Fitting a helical minibinder to a bacterial N-acetyltransferase

A protein surface that mixes prolines and aliphatic side chains with carboxylates poses a chemical problem: a binder must cover the nonpolar atoms without stranding charges away from water or a partner. Such a site was the target here, on 2,3,4,5-tetrahydropyridine-2,6-dicarboxylate N-acetyltransferase from Hyphomicrobiales. All structures and outcomes below are computed predictions, untested by experiment.

Target sequence: MKTLLHRLRSGRNPHNETRLHLAKMVKTHGFSIGSYSYGRPKVRFPEAGRHLTIGRYCSIADRVEILLGGGHRLDWVTTYPFAAMGGLWPGVEAPADYHASRGDVTIGSDVWLGSGCMILSGVTIGHGAVVGAHAVVSRDVPPYAIVAGNPARVIRHRFDPEHVVALLETAWWDLPPEAVHALVPLLQSDRIDDLIAAARAARAGGVAGGA

Starting binder sequence: MSSRLDQDLWGMIEGMKVMRKRARRMRRRSRRRGSGLSAESRRELRRLTRESRKLTRKFRRLRRRLRRGRATAEEVAGLTKEFLAIFKQFKAHE

Predicted complex (target, then binder):
Amino acid sequence: MKTLLHRLRSGRNPHNETRLHLAKMVKTHGFSIGSYSYGRPKVRFPEAGRHLTIGRYCSIADRVEILLGGGHRLDWVTTYPFAAMGGLWPGVEAPADYHASRGDVTIGSDVWLGSGCMILSGVTIGHGAVVGAHAVVSRDVPPYAIVAGNPARVIRHRFDPEHVVALLETAWWDLPPEAVHALVPLLQSDRIDDLIAAARAARAGGVAGGA
Amino acid sequence: MSSRLDQDLWGMIEGMKVMRKRARRMRRRSRRRGSGLSAESRRELRRLTRESRKLTRKFRRLRRRLRRGRATAEEVAGLTKEFLAIFKQFKAHE
């Protein structure tokens, strides 16, 4: 029984692609999920009218949650949702701005979301950022920053600023998959200057070839 | 267009913040015995810190203009050159 069910589930999404996991939500809500990102984040409150963007080549660990809504008004006398409990409180109407959301969630490319982390509404996570396990992200995460804790704070950066700027300029995650494939030996190394040079060359060749 | 350039500007702003933090650490250590940082280097790090703060404000203004569709690629390229120049000067003291 378990072995057959496992094979059936593996056949439908054998590479654990996030875009396939979220395909129904993409169709219903217009989310943007990049190719080659893997993992199955739980998207909470997808009906909140907010956009979710996840870039390419993200690593999304187990038990990751992304909130697009679900906020209660903290500036009202009560946080209790009387209007949502209509059977208990007949005739209570929902006031304007009943639900709170801080806005869209945007996750860049080449992002690592650690096991059990939570991304709150309105957060932008820059390219190449790392979110530590069980972190609660309530503020934007700069590109190539590593954040941890609750509330999450920047604990360090992956690379010197010069290298971060160069990596962002190359935007290697936007190259055609064939070009990325050729870069894999360098991507899977500490040879950051060699990677930057090769990515620049691939972008220049792609521009020339695309003419 | 603006989304990619926006992240570039963001990365440079963060980079400048990192370099200012390193500079403060170096200057604080030089006031304690054991540091080899010259008086000239301390003065230069203070100058670079002030200049990088001014540049950060220019970047934030450009980033806001970019999000409103009022910035050009030439403006981004110009500030990028300033960033690389100031970064090189910071690195000379590490």

The binder had 94 residues, and every residue named with a number above 100 belongs to the target. Each variant was built on and compared with the reference, the best design up to that point.

The first mutation, Phe87Ile, replaced a ring in the binder's third helix that rested on the target's Pro161 and Glu162. Predicted binding rose sharply. Ile87 only grazed those residues, but the binder's Phe83 gained contact with Pro161, suggesting that the smaller side chain let the helix settle better. This variant became the reference.

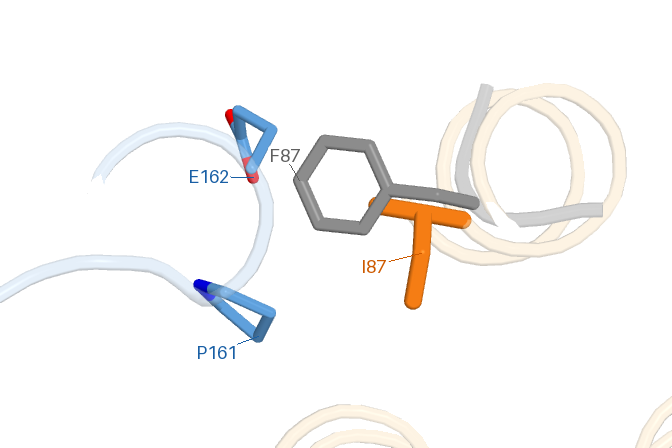
Phe87Ile beside Pro161 and Glu162, with the old side chain gray, the new one orange and target residues blue. Here and below, any dashes link polar atoms that lie close in one sampled model; a bond that most other predictions lack is treated as absent in the text.

Met1Asp/Glu14Asp changed a terminal residue with no stable target contact and a first-helix glutamate that lay against Pro142 and His157, hydrogen-bonding to the latter. Given this pair, the model expected improved binding. Asp1 remained uninvolved, while Asp14 kept the Pro142 contact and the hydrogen bond. A shorter side chain may have held that bond at less cost in flexibility, though neither mutation was tried alone. Both were carried forward.

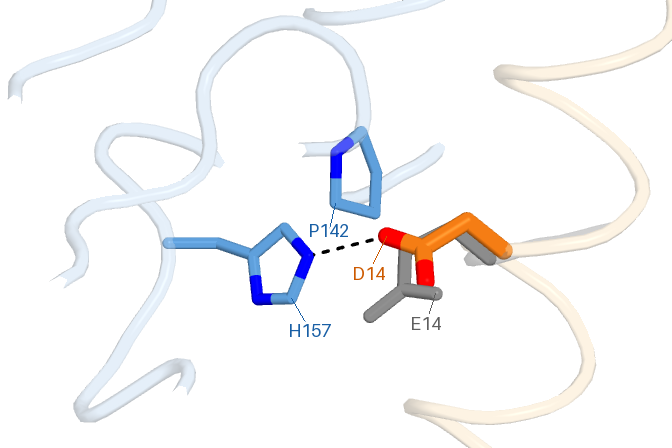
Glu14Asp with the target's Pro142 and His157.

Trp10Ser/Gly11Leu altered neighbors in the first helix. Trp10 spread across Thr124, Gly126 and the loop from Asp140 to Pro143, while Gly11 lightly brushed Pro143, Val165 and Leu168. The predicted interface was far worse than that of the reference, and the binder could not be placed reliably. Losing the broad indole ring, crowding by leucine, or both could have been responsible.

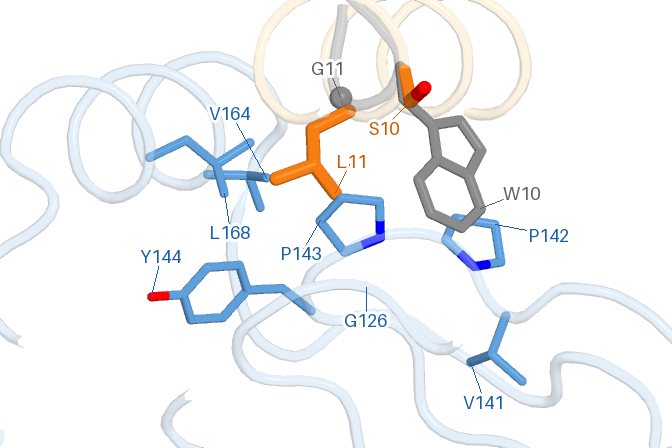
Trp10Ser/Gly11Leu laid onto the reference pose, near target residues including Pro142, Pro143 and Leu168.

In Gly15Ile/Val18Ile, the glycine had only skimmed Pro161, and the valine had leaned on His157 and Pro161. Binding dropped steeply, according to the model, and no dependable arrangement emerged. Both mutations added bulk, so this stretch of the first helix may have lain too close to the target to accept it.

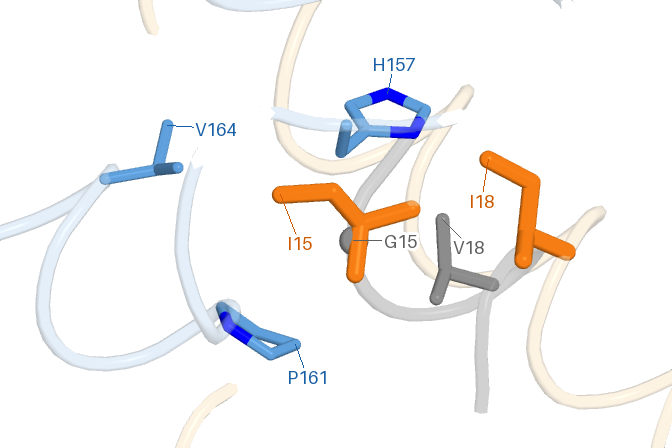
Gly15Ile/Val18Ile with the target's His157, Pro161 and Val164.

Arg4Val/Trp10Glu removed an arginine that touched Ala171 near the like-charged Arg203, along with the tryptophan covering the target's loops. The model expected greatly diminished binding. Val4 made no lasting contact and Glu10 reached only Pro142 and Pro143, although Asp14 gained packing against His157. Both variants lacking Trp10 thus fared badly, which pointed to the value of its ring without isolating it.

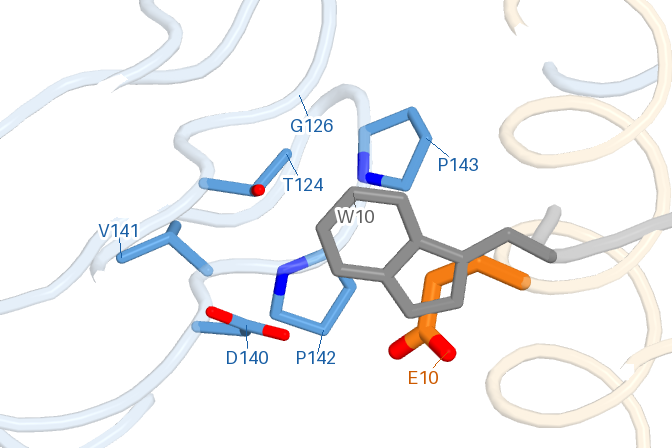
Trp10Glu with the target's Thr124, Gly126 and Asp140 through Pro143.

Gln7Arg replaced a first-helix glutamine that lay against His127 and hydrogen-bonded to its backbone. The modelled interface came out worse than the reference's. Arg7 still touched His127 but lost the bond, apparently bringing a charge to the surface with nothing gained in return.

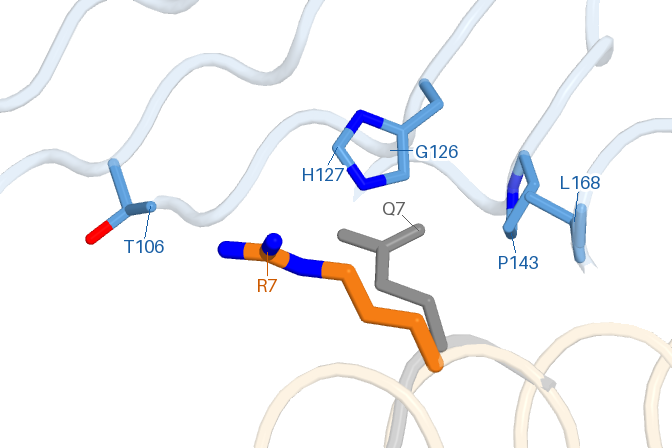
Gln7Arg near target residues including Gly126, His127 and Pro143.

Gln7Ala/Asp14Pro changed the binder's hydrogen-bond partners for His127 and His157 together. Predicted binding fell a long way, with no trustworthy placement on the target. Neither new side chain could form those bonds, and proline, lacking a backbone amide hydrogen, may also have disrupted the first helix.

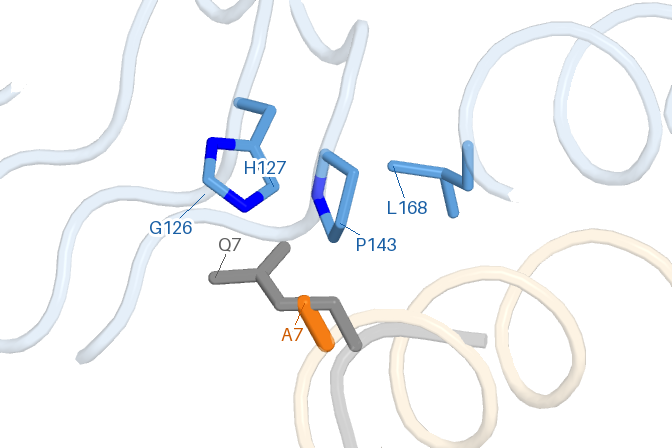
Gln7Ala with the target's Gly126, His127, Pro143 and Leu168.

Gly11Ala added a methyl group where the binder had made only glancing contact with Pro143, Val165 and Leu168. Given this mutation, the model expected essentially unaltered binding. Ala11 settled against Pro143, so there seemed to be room for a small side chain but little reward. The reference kept glycine.

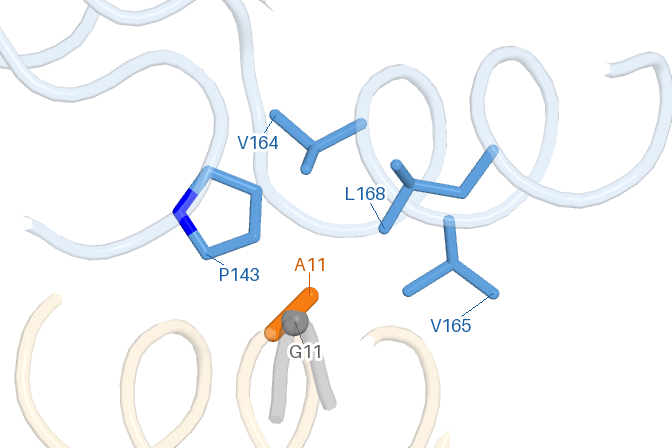
Gly11Ala with the target's Pro143, Val164, Val165 and Leu168.

Phe83His exchanged the third-helix ring that covered Pro161 and Val165. The predicted interface was poorer than that of the reference. His83 retained only Val165, and its smaller, more polar ring was probably a weaker match for these hydrocarbon side chains.

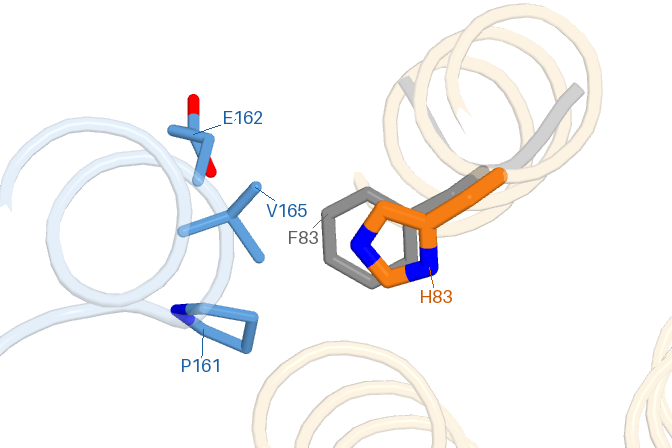
Phe83His with the target's Pro161, Glu162 and Val165.

Met12Trp enlarged a first-helix residue that rested on Val165. Binding dropped heavily in the model. Trp12 also touched Val165, so the contacts did not explain the loss. A rigid indole may simply have fitted less well than flexible methionine.

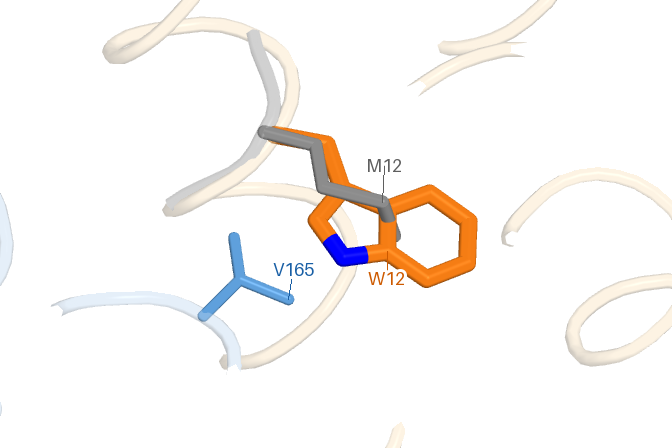
Met12Trp beside the target's Val165.

Lys91Leu replaced a third-helix lysine that formed salt bridges with Asp160 and Glu162 and lay against the latter. The model expected much weaker binding. Leu91 scarcely reached Glu162 and could pair with neither carboxylate. Because this mutation stood alone, it argued strongly for a positive charge facing the acidic pair.

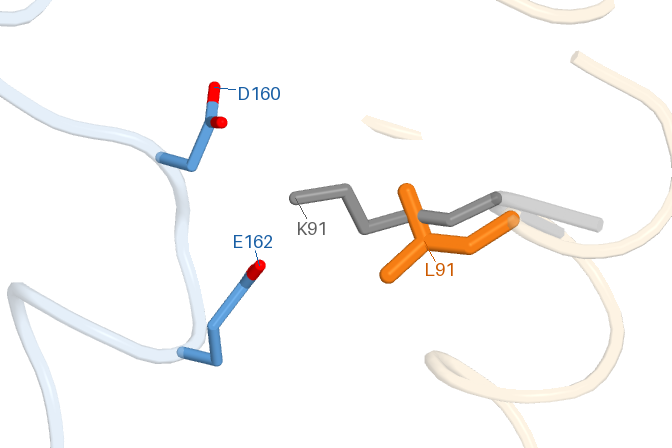
Lys91Leu with the target's Asp160 and Glu162.

Asp8Ile changed a first-helix aspartate that only brushed Leu168 and Glu169. The computed interface was better than that of the reference. Ile8 packed against both residues, and in the third helix Leu84 gained contact with Glu162 and Ile87 with Pro161. Isoleucine plausibly gave Leu168 a nonpolar partner while removing a negative charge near Glu169. This variant became the reference.

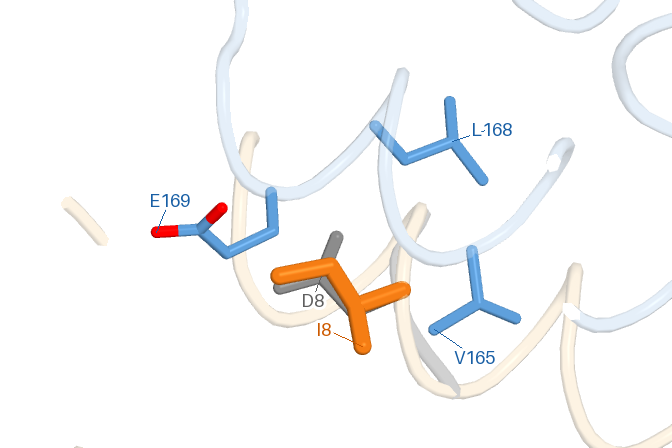
Asp8Ile with the target's Val165, Leu168 and Glu169.

Arg4Tyr replaced an arginine that, in this reference, hydrogen-bonded to the backbone of Glu169 and touched Ala171 and the similarly charged Arg203. Predicted binding held steady. Tyr4 preserved the bond and lay against Glu169 and Ala171. Any relief of charge repulsion seemed to bring no net benefit, and Arg4 stayed.

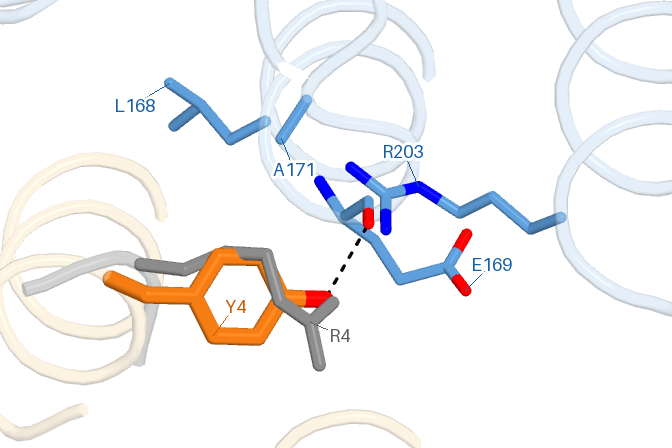
Arg4Tyr with the target's Leu168, Glu169, Ala171 and Arg203.

Arg4Phe/Met12Phe changed that same arginine together with the methionine on Val165. Given the two rings, the model expected diminished binding. Phe4 touched Glu169 and Ala171 without the hydrogen bond, and Phe12 remained on Val165. The missing bond could have mattered, as could aromatic bulk at position 12, which would agree with the Met12Trp result.

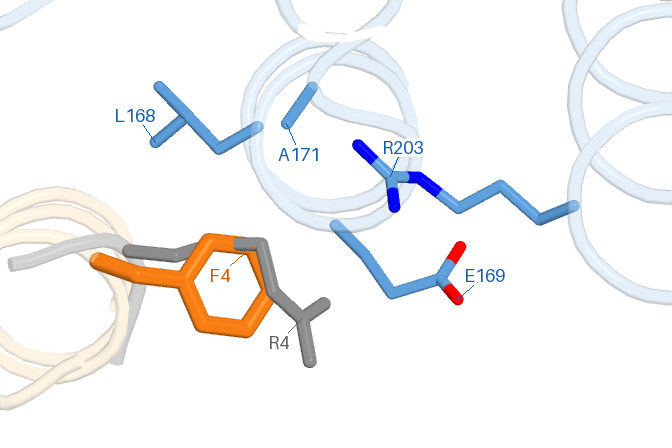
Arg4Phe with the target's Leu168, Glu169, Ala171 and Arg203.

Met19Arg/Phe83Gln altered two residues that covered Pro161, the phenylalanine also reaching Val165. The predicted interface was worse than the reference's. Arg19 stayed on Pro161 and added a salt bridge to Glu162, but Gln83 hardly met Val165. Ile87 also lost Pro161, and Lys91 lost its bridge to Asp160. The new ion pair apparently could not offset these losses, though the two mutations' effects could not be separated.

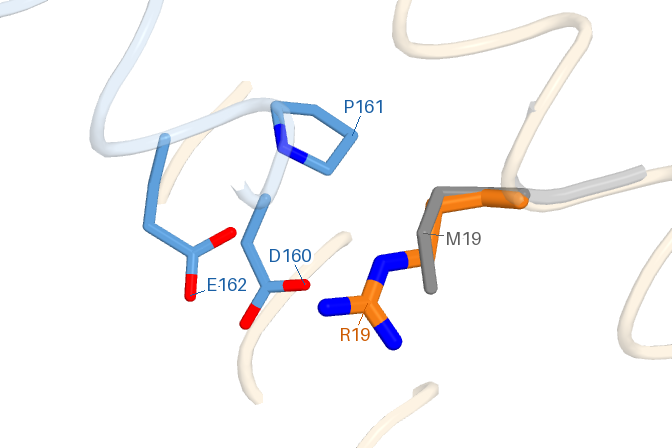
Met19Arg with the target's Asp160, Pro161 and Glu162.

Phe59Leu changed a second-helix residue with no persistent target contact. Binding stayed about level, according to the model. Leu59 was likewise away from the interface, and the fold presumably tolerated either nonpolar side chain. The mutation was not kept.

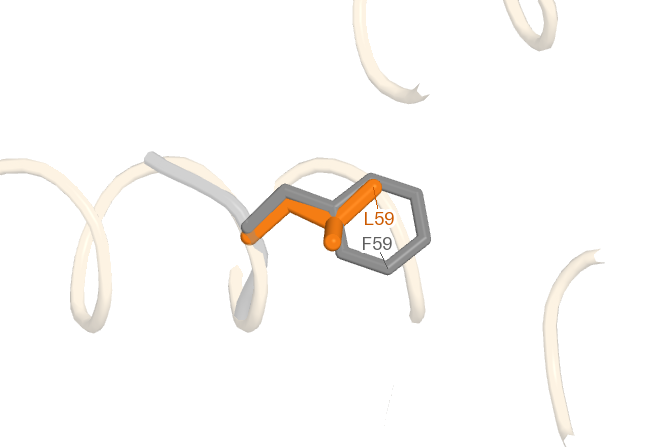
Phe59Leu, with no target residue near enough to be drawn.

Gln7Met returned to the glutamine bonded to the backbone of His127. The model expected little change in binding. Met7 gave up the bond but touched Gly126, His127, Pro143 and Leu168. Wider packing probably made up the difference, a compensation that arginine had not offered. Gln7 was retained.

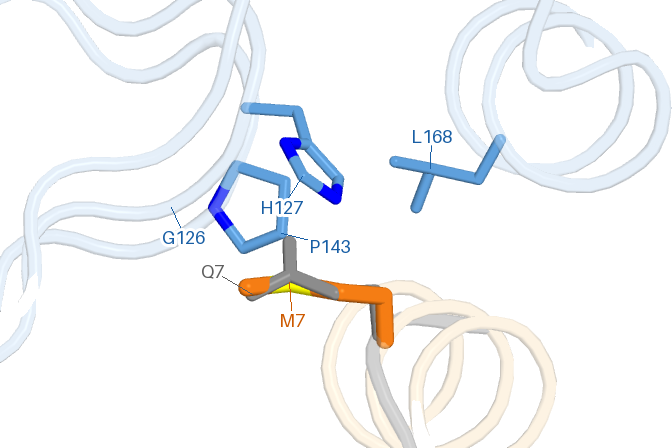
Gln7Met with the target's Gly126, His127, Pro143 and Leu168.

Arg22Lys swapped the first-helix arginine that formed a salt bridge with Asp160. The predicted interface was about equal to that of the reference. Lys22 made the same bridge, suggesting that either positive group could serve, and the reference kept arginine.

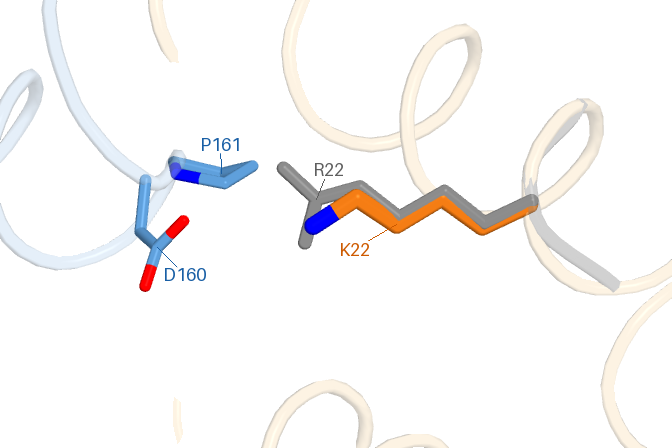
Arg22Lys with the target's Asp160 and Pro161.

The best design overall therefore carried Met1Asp/Asp8Ile/Glu14Asp/Phe87Ile. Its interface was modelled with confidence, and its predicted binding was far better than that of the start.

Final binder sequence: DSSRLDQILWGMIDGMKVMRKRARRMRRRSRRRGSGLSAESRRELRRLTRESRKLTRKFRRLRRRLRRGRATAEEVAGLTKEFLAIIKQFKAHE

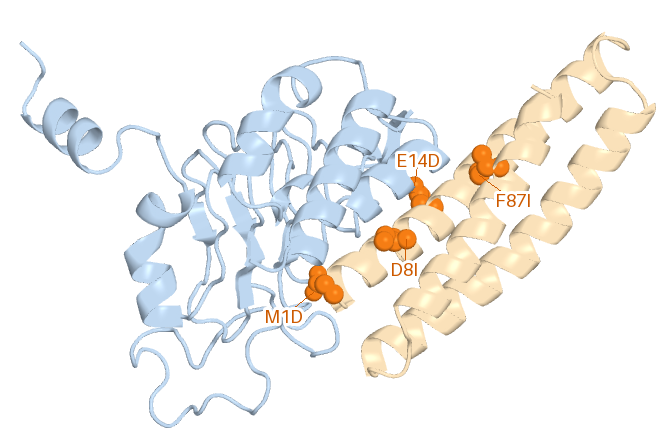
The whole final complex, with the target pale blue, the binder pale orange and side chains that differ from the start as orange spheres.

Taken together, the predictions favored a binder whose first and third helices covered the target's nonpolar patches with side chains of well-matched size. These were tryptophan at position 10 over the Pro142 and Pro143 loop, isoleucine at 8 against Leu168, methionine at 12 on Val165, phenylalanine at 83 across Pro161 and Val165, and isoleucine rather than phenylalanine at 87. Around them, the predictions favored positive charge facing Asp160 and Glu162, above all Lys91, with arginine or lysine at 22, and an aspartate at 14 bonding to His157. Position 7 accepted either a hydrogen-bonding glutamine or a more broadly packed methionine, and position 4 accepted arginine or tyrosine, both bonded to the Glu169 backbone.

The predictions disfavored leucine in place of Lys91, a large aromatic at 12, a polar residue at 83 and arginine at 7. On the less certain evidence of paired mutations, they also argued against removing Trp10, placing proline within the first helix, or adding bulky side chains where Gly11 and Gly15 approached the target.